# Designing a minibinder against an HU protein from Paracoccus

The site on this HU family DNA-binding protein from Paracoccus sp. poses a mixed chemical problem. It offers a strand edge whose backbone needs hydrogen-bond partners, a hydrophobic surface beside it, and an N-terminal loop, with arginines along both strand and loop. A binder has to satisfy polar groups and cover nonpolar ones within one small fold.

The target sequence is: MAHAKGRGEPVPARIVQKKEFLDRVVAASGAGRSAARPIIDAVLEQLGEAIAAGETLAIPPFGKARVSHQRDVRGSDIITMRLRRKSLDGADRLGDADD

The starting design, a 92-residue minibinder, is: GEEDEIDVIITIYIDPEGNAAVRAWLIEPGEEVDEEELADETVEFAERNPDGAQIFIPENASEERRRRALRLINLLMTLFRLAALNAHLRRQ

Predicted complex (target, then binder):
């Protein structure tokens, strides 16, 4: 049972499979599907390798993520990621504006 | 706009059959969290929900903070899960 303090019932997640994710990227970018597929595959591969190696990911404006990878006693993998991302609405305080 | 930083923890459990269970938490400013305890809870969750997914948002989060956090978390869960499965974790 989850013991998230001050957090009511869990919110349903909207996880998509690879094909739908690819379709969304193609639609958002306007790129040709055949050109986009190998690039997206390479991105996923590099992210997977970084996760497996427990590397820190610093990819602005997306954010900075610390990743850890551990094996369970049954040979399964447990991955923990913690990401902090500053507000995009912080232009008056945190953006590159000349304030 | 001063506390608009989004702080998220995501845990993924990939079992020997290749199922991936994912849980995520929006973390409040100043909140102390035992990440190992959260990971252990995800292992327990995965035993009954091998491809399951859960998101935990503080009840007192503003509607705007909740909406922005959920958008980010759902994107991260999708990317993180896909990347981990694509690598098959055999390349450790």
């Amino acid at each position: 049972m989850a013991h998230a303090k001050g957090r009511g019932e869990p919110v349903p997640a909207r996880i998509v499979q690879k094909k739908e994710f690819l379709d969304r990227v193609v639609a958002a970018s306007g790129a040709g599907r055949s050109a986009a597929r190998p690039i997206i595959d390479a991105v996923l591969e590099q992210l997977g390798e970084a996760i497996a190696a427990g590397e820190t990911l610093a990819i602005p404006p997306f954010g900075k993520a610390r990743v850890s990878h551990q094996r369970d006693v049954r040979g399964s993998d447990i991955i923990t990621m913690r990401l902090r991302r500053k507000s995009l609405d912080g232009a008056d305080r945190l953006g590159d504006a000349d304030d | 706009g001063e506390e608009d930083e989004i702080d998220v923890i995501i845990t993924i459990y990939i079992d020997p059959e290749g199922n991936a269970a994912v849980r995520a938490w929006l973390i409040e400013p100043g909140e102390e969290v035992d990440e190992e305890e959260l990971a252990d809870e995800t292992v327990e969750f995965a035993e009954r929900n091998p491809d399951g997914a859960q998101i935990f948002i503080p009840e007192n989060a503003s509607e705007e903070r909740r909406r922005r956090a959920l958008r980010l978390i759902n994107l991260l869960m999708t990317l993180f899960r896909l990347a981990a499965l694509n690598a098959h974790l055999r390349r450790q």

All structures and binding changes described here are computed predictions, not observations.

The binder's first strand, from I6 to I14, pairs antiparallel with the target's strand from R85 to D77. Its third strand and the following loop lie along the target's N-terminal loop, while its second helix covers target F21, L47, I51, F62, M81 and L83. Each variant is made from the best design so far and replaces it only if it ranks better. Mutations always refer to the binder.

## Strand edges and the target's N-terminal loop

The first variant combines Y13->F, L72->K and L82->N. Binder Y13 rests on target S76 and I78 and hydrogen-bonds to S76, while L72 lies against target R85 and L82 against target K18. Together the mutations leave predicted affinity as it is. F13 keeps the packing without the hydrogen bond, K72 brings a like charge near target R85, and N82 only grazes target I15 and V16. A new salt bridge from binder D40 to target R71 may offset these costs.

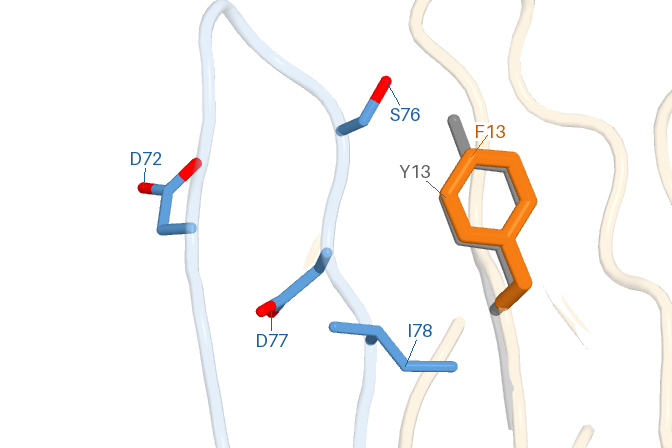
Y13->F beside target S76, D77 and I78, with the old side chain gray, the new one orange and target residues blue. The close-ups each come from a single predicted structure, whose polar contacts are dashed; the description keeps to bonds found in a majority of the models.

Next come Q54->R, L70->A and Q92->M. Binder Q54 rests on target P10 and L70 on target V11, whereas Q92 has no steady partner. This variant is expected to bind on par with the best design so far. R54 still covers P10, and M92 remains free. A70 nearly loses V11, but binder I57 now packs there, perhaps standing in for the leucine.

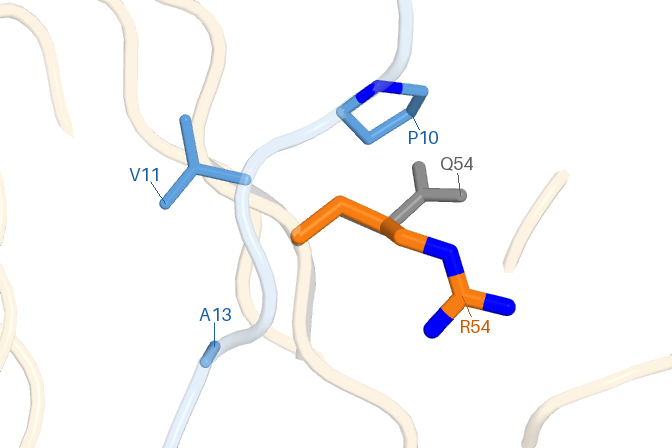
Q54->R with target P10, V11 and A13.

Binder D15 lightly touches target S76, and I57 skims the target loop at G6, R7, G8 and V11. Where D15->S and I57->V are made, modelled affinity is preserved. Both replacements remain marginal contacts, so there was probably little to lose.

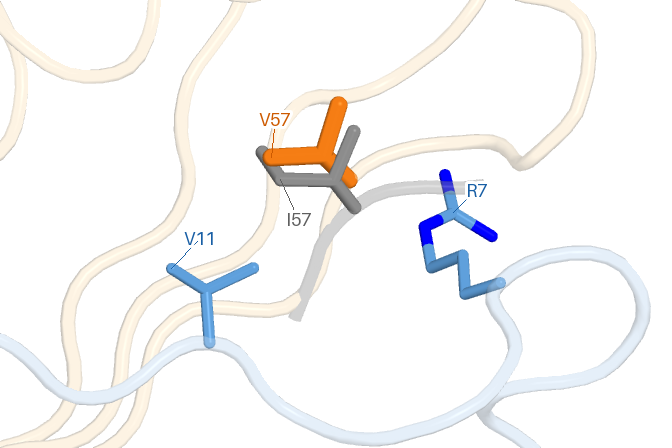
I57->V near target R7 and V11.

L26->F alters a second-strand residue whose backbone hydrogen-bonds to target R7. The mutation leaves predicted affinity unchanged. F26 keeps the bond, as suits an interaction made by the main chain, although binder N74 and T78 lose theirs to the target backbone.

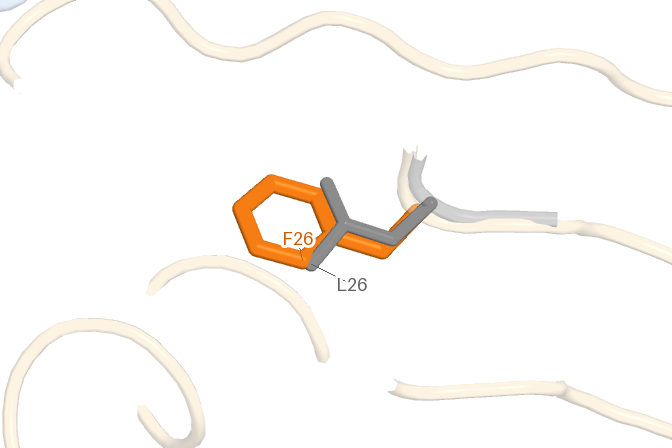
L26->F, with no target residue close enough to be drawn.

A39->V, N74->I and A84->L are tested together. Binder A39 grazes target I78 and T80, A84 grazes target I79, and N74 packs against target R14 and hydrogen-bonds to its backbone. The variant is expected to match the best design so far in binding. V39 now reaches target H69 and I78, and L84 reaches target I51 and I79, but I74 has no steady contact. Added hydrophobic packing may be balancing the lost polar anchor.

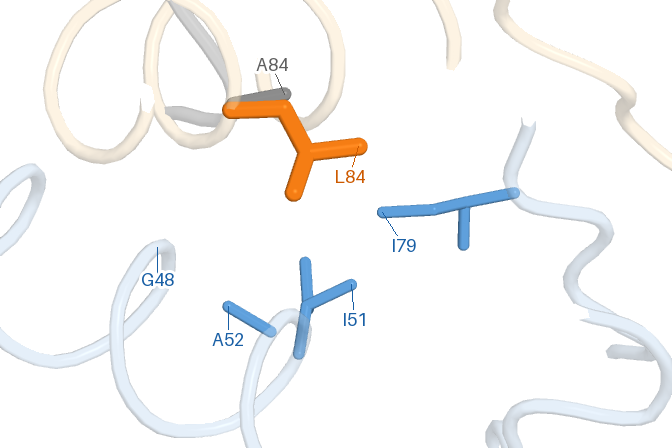
A84->L among target G48, I51, A52 and I79.

Binder E59 lies along target G6, R7 and G8, hydrogen-bonding to the backbone of both glycines. With E59->H, computed affinity holds. H59 keeps only a light touch on these residues, which suggests that this end of the loop contributes little.

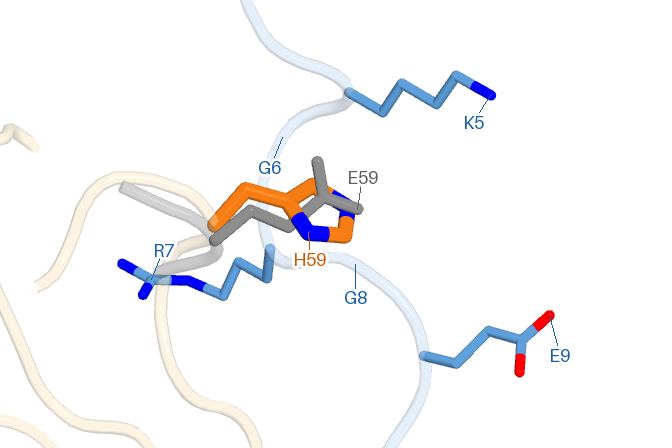
E59->H beside the target loop from K5 to E9.

D4->F changes a residue that just brushes target R85, K86 and S87. Predicted affinity stays where it was. F4 forms a backbone hydrogen bond with target S87, extending the strand pairing, but such a bond needs no aromatic ring, and binder F80 meanwhile loses contact with target I51.

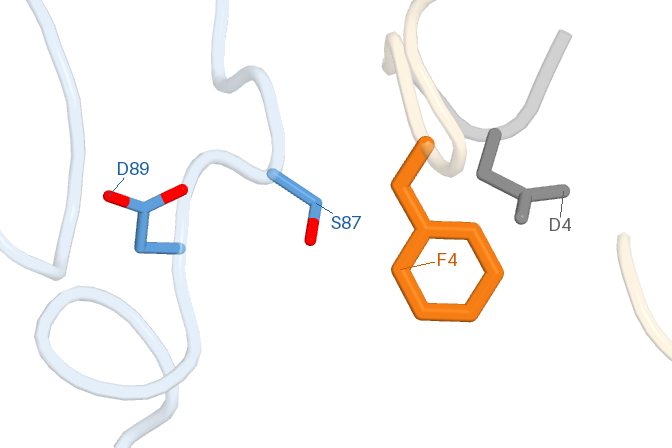
D4->F near target S87 and D89.

## The second helix and its surroundings

The next variant carries E5->L, I57->Q and A83->E. Binder E5 grazes target R84 to S87, I57 skims the target's N-terminal loop, and A83 sits on target L47. Binding is expected to be about that of the best design so far. L5 packs against target R84 and R85, Q57 stays peripheral, and E83 lies on target G48 instead of L47. Binder contacts with target I15 and K18 disappear as others form with F21 and A52, suggesting an even trade along the helix.

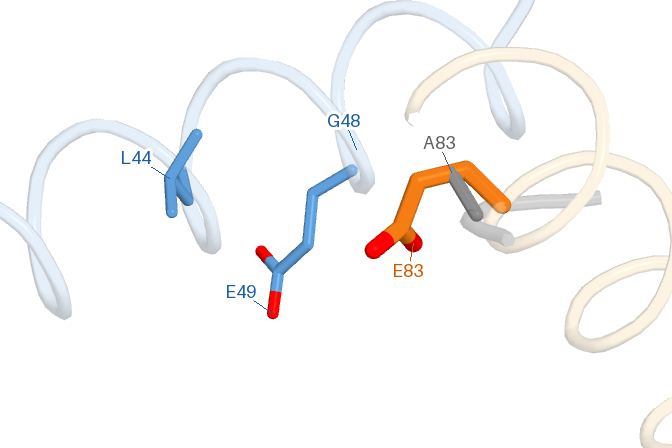
A83->E with target L44, G48 and E49, the old binder laid onto the new pose.

Binder F80 packs against target I51 and M81 in the hydrophobic patch. Where F80->L is made, modelled affinity is maintained. L80 keeps M81 and exchanges I51 for target L47, so an aliphatic side chain appears able to serve in place of the ring.

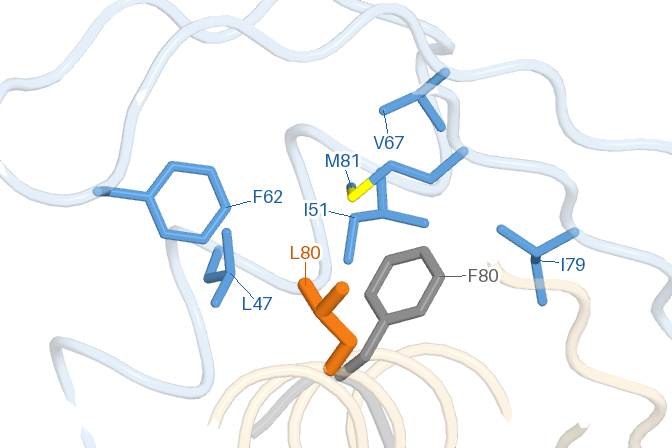
F80->L among target L47, I51, F62 and M81.

R66->Q replaces a binder arginine that only brushes target V11. It has no appreciable effect on predicted affinity. Q66 makes no steady contact and the other contacts are unchanged, as befits a position on the rim.

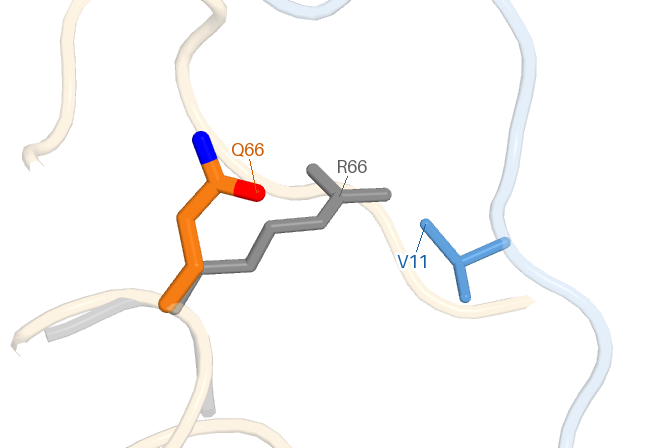
R66->Q near target V11.

Y13->S removes the binder ring that lies on target S76 and I78, along with its hydroxyl bonded to S76. This variant is expected to bind about as well as the best design so far. S13 only grazes target S76 to I78, while binder P16 settles against target G75. As with phenylalanine earlier, the tyrosine's hydrogen bond seems dispensable.

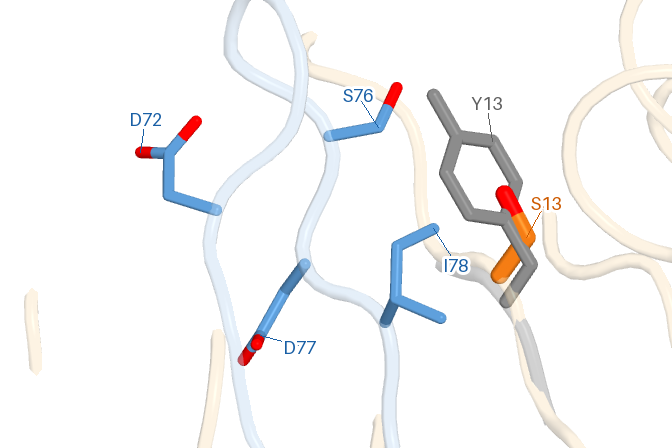
Y13->S beside target S76, D77 and I78.

Binder A87, near the end of the second helix, rests on target G48. Where A87->N is made, predicted affinity climbs, and this variant becomes the best design so far. N87 rests on the same glycine and gains no new partner, so the contacts do not explain the improvement. Possibly the larger side chain better fills the space that glycine leaves on a helix surface.

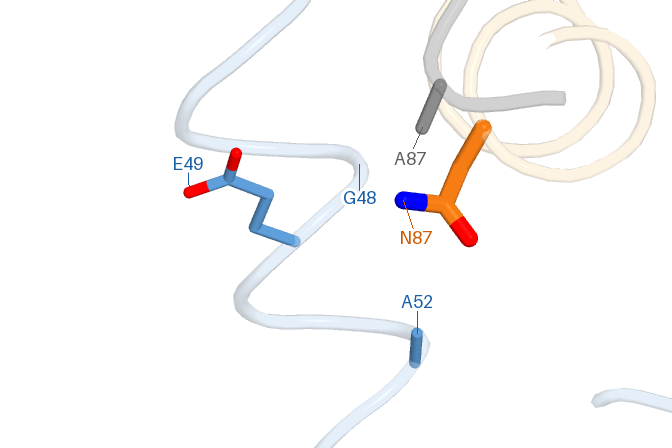
A87->N facing target G48, E49 and A52.

## The paired strand and the hydrophobic patch

V8->I and E37->T are made in the design carrying N87. Binder V8 pairs with target L83 through the backbone and also packs on it, while E37 touches target H3. The mutations leave predicted affinity much as it is. I8 keeps the backbone bond but not the packing, and T37 has no steady contact. The strand pairing is probably what matters more here.

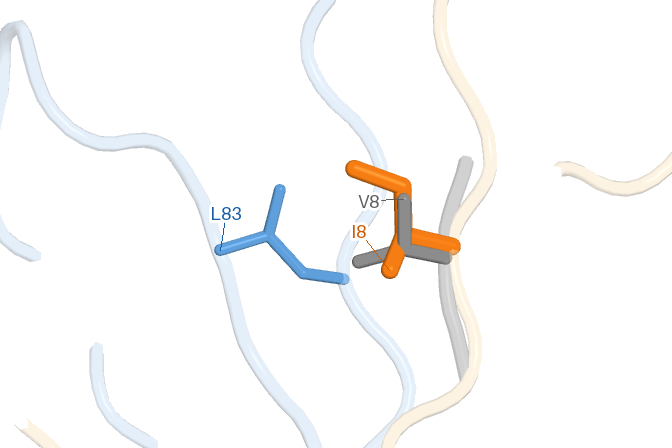
V8->I beside target L83.

D7->E is then combined with F80->L. Binder D7 forms salt bridges with target R82 and R84, and F80 now touches target L47, I51 and M81. The variant is expected to bind on par with the best design so far. E7 packs against both arginines but bridges only to R82, and L80 contacts target F62 and M81. Each mutation preserves its residue's chemical character, which may explain the tolerance.

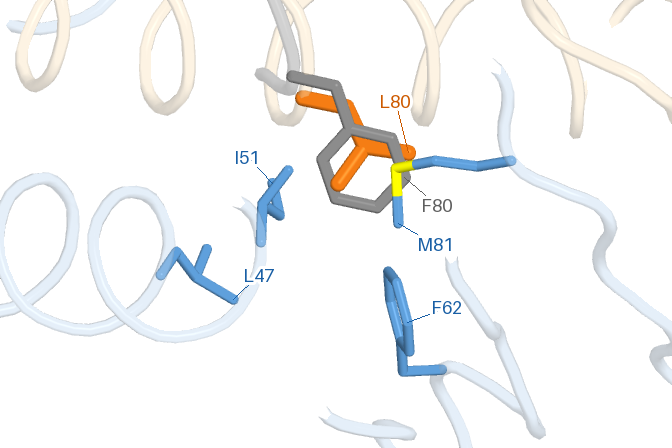
F80->L among target L47, I51, F62 and M81, in the variant that also carries D7->E.

F80->L is also made alone in this background, again replacing the ring that spans target L47, I51 and M81. Modelled affinity is preserved. L80 packs only on M81, the partner common to every leucine variant at this position, so covering that methionine may be sufficient.

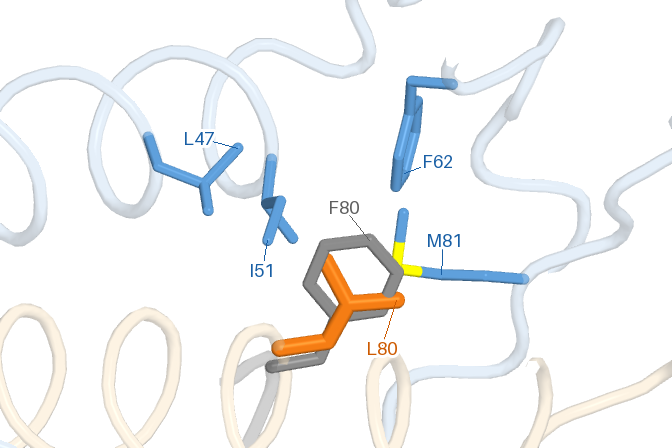
F80->L alone, with target L47, I51, F62 and M81.

I14->V and H88->W both act beside target D77, to which binder I14 is paired through the backbone and H88 is hydrogen-bonded. The pair improves predicted affinity, and both mutations are carried forward. V14 keeps the pairing, W88 only brushes D77, and binder L82 gains contact with target L44, while the salt bridge from binder R90 to target E49 is lost. The helix may sit more favorably, but the contacts give no clear explanation and neither mutation can be credited alone.

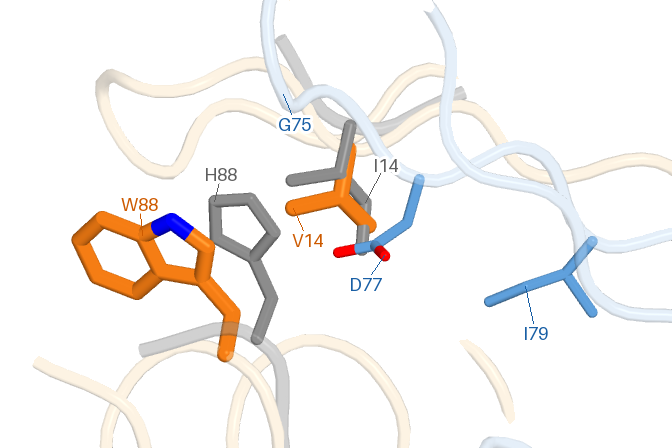
I14->V and H88->W near target G75, D77 and I79.

The following variant makes I6->L and N87->A. Binder I6 pairs with the backbone of target R85, and N87 rests on target G48. Binding is expected to be weaker than that of the best design so far, so I6 and N87 stay. L6 and A87 keep the same partners, leaving no obvious cause among the contacts. The result agrees with the earlier benefit of N87, although losing a β-branched residue from the strand may also contribute.

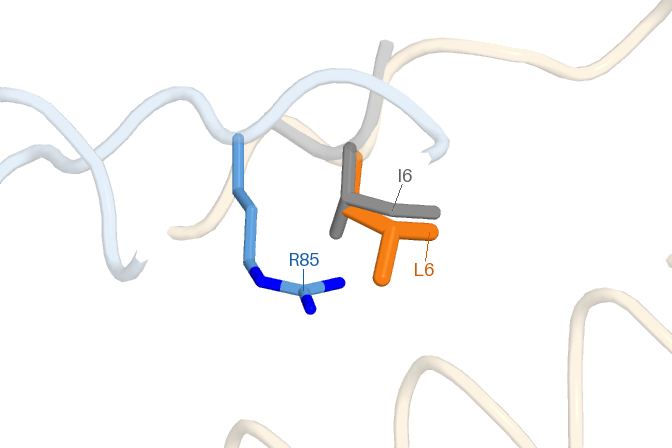
I6->L beside target R85.

Y13->S is now combined with L72->F and N86->D. Binder Y13 packs on target S76 and I78 and hydrogen-bonds to S76, L72 by now only grazes target L83 and R85, and N86 grazes target L44 and E45. With these mutations, predicted affinity rises, and all three are kept. F72 packs against target F62, L83 and R85, D86 packs on target L44, and S13 again makes only light contact. Since Y13->S was neutral alone in an earlier background, the helix mutations are the likelier cause. The ring of F72 plausibly extends the hydrophobic cover, but its effect is not isolated.

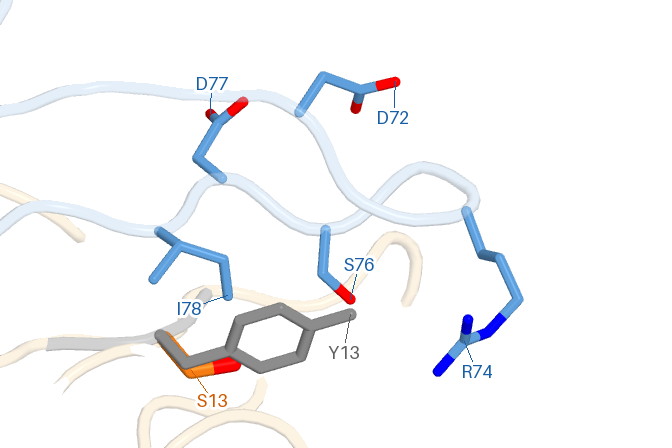
Y13->S with target D72, R74, S76, D77 and I78.

## The interface as a whole

That variant is the best overall. It carries Y13->S, I14->V, L72->F, N86->D, A87->N and H88->W, has a confidently modelled interface, and is predicted to bind far better than the starting design.

Its sequence is: GEEDEIDVIITISVDPEGNAAVRAWLIEPGEEVDEEELADETVEFAERNPDGAQIFIPENASEERRRRALRFINLLMTLFRLAALDNWLRRQ

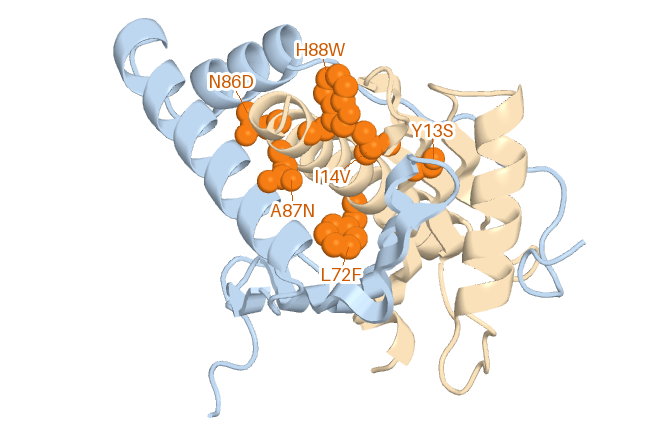
The final complex, with the target pale blue, the binder pale orange and side chains that differ from the start as orange spheres.

The predicted interface rests on backbone pairing, from binder positions 6, 8, 10, 12 and 14 to target R85, L83, M81, I79 and D77, and from binder I55 to target V11. These positions in the best design hold isoleucine or valine, both well suited to strands. Beside them, the predictions favor hydrophobic side chains on the second helix, with F72, L76, L79, F80, L82 and A83 covering target F21, L44, L47, I51, F62, M81 and L83. Leucine also serves at position 80. The clearest single preference is for asparagine over alanine at 87, opposite target G48, while S13, V14, F72, D86 and W88 are supported only in combination.

Around this core, the best design sets acidic D7, E31, E35, D40 and E47 against target arginines, and R90 and R91 against target E45 and D77. Binder positions 4, 13, 26, 59 and 66 tolerate the substitutions tried, with no predicted gain from any made alone. The change to avoid is alanine at 87 together with leucine at 6. More generally, the predictions give no reason to add a contact at the expense of another, since such trades repeatedly leave modelled binding unchanged.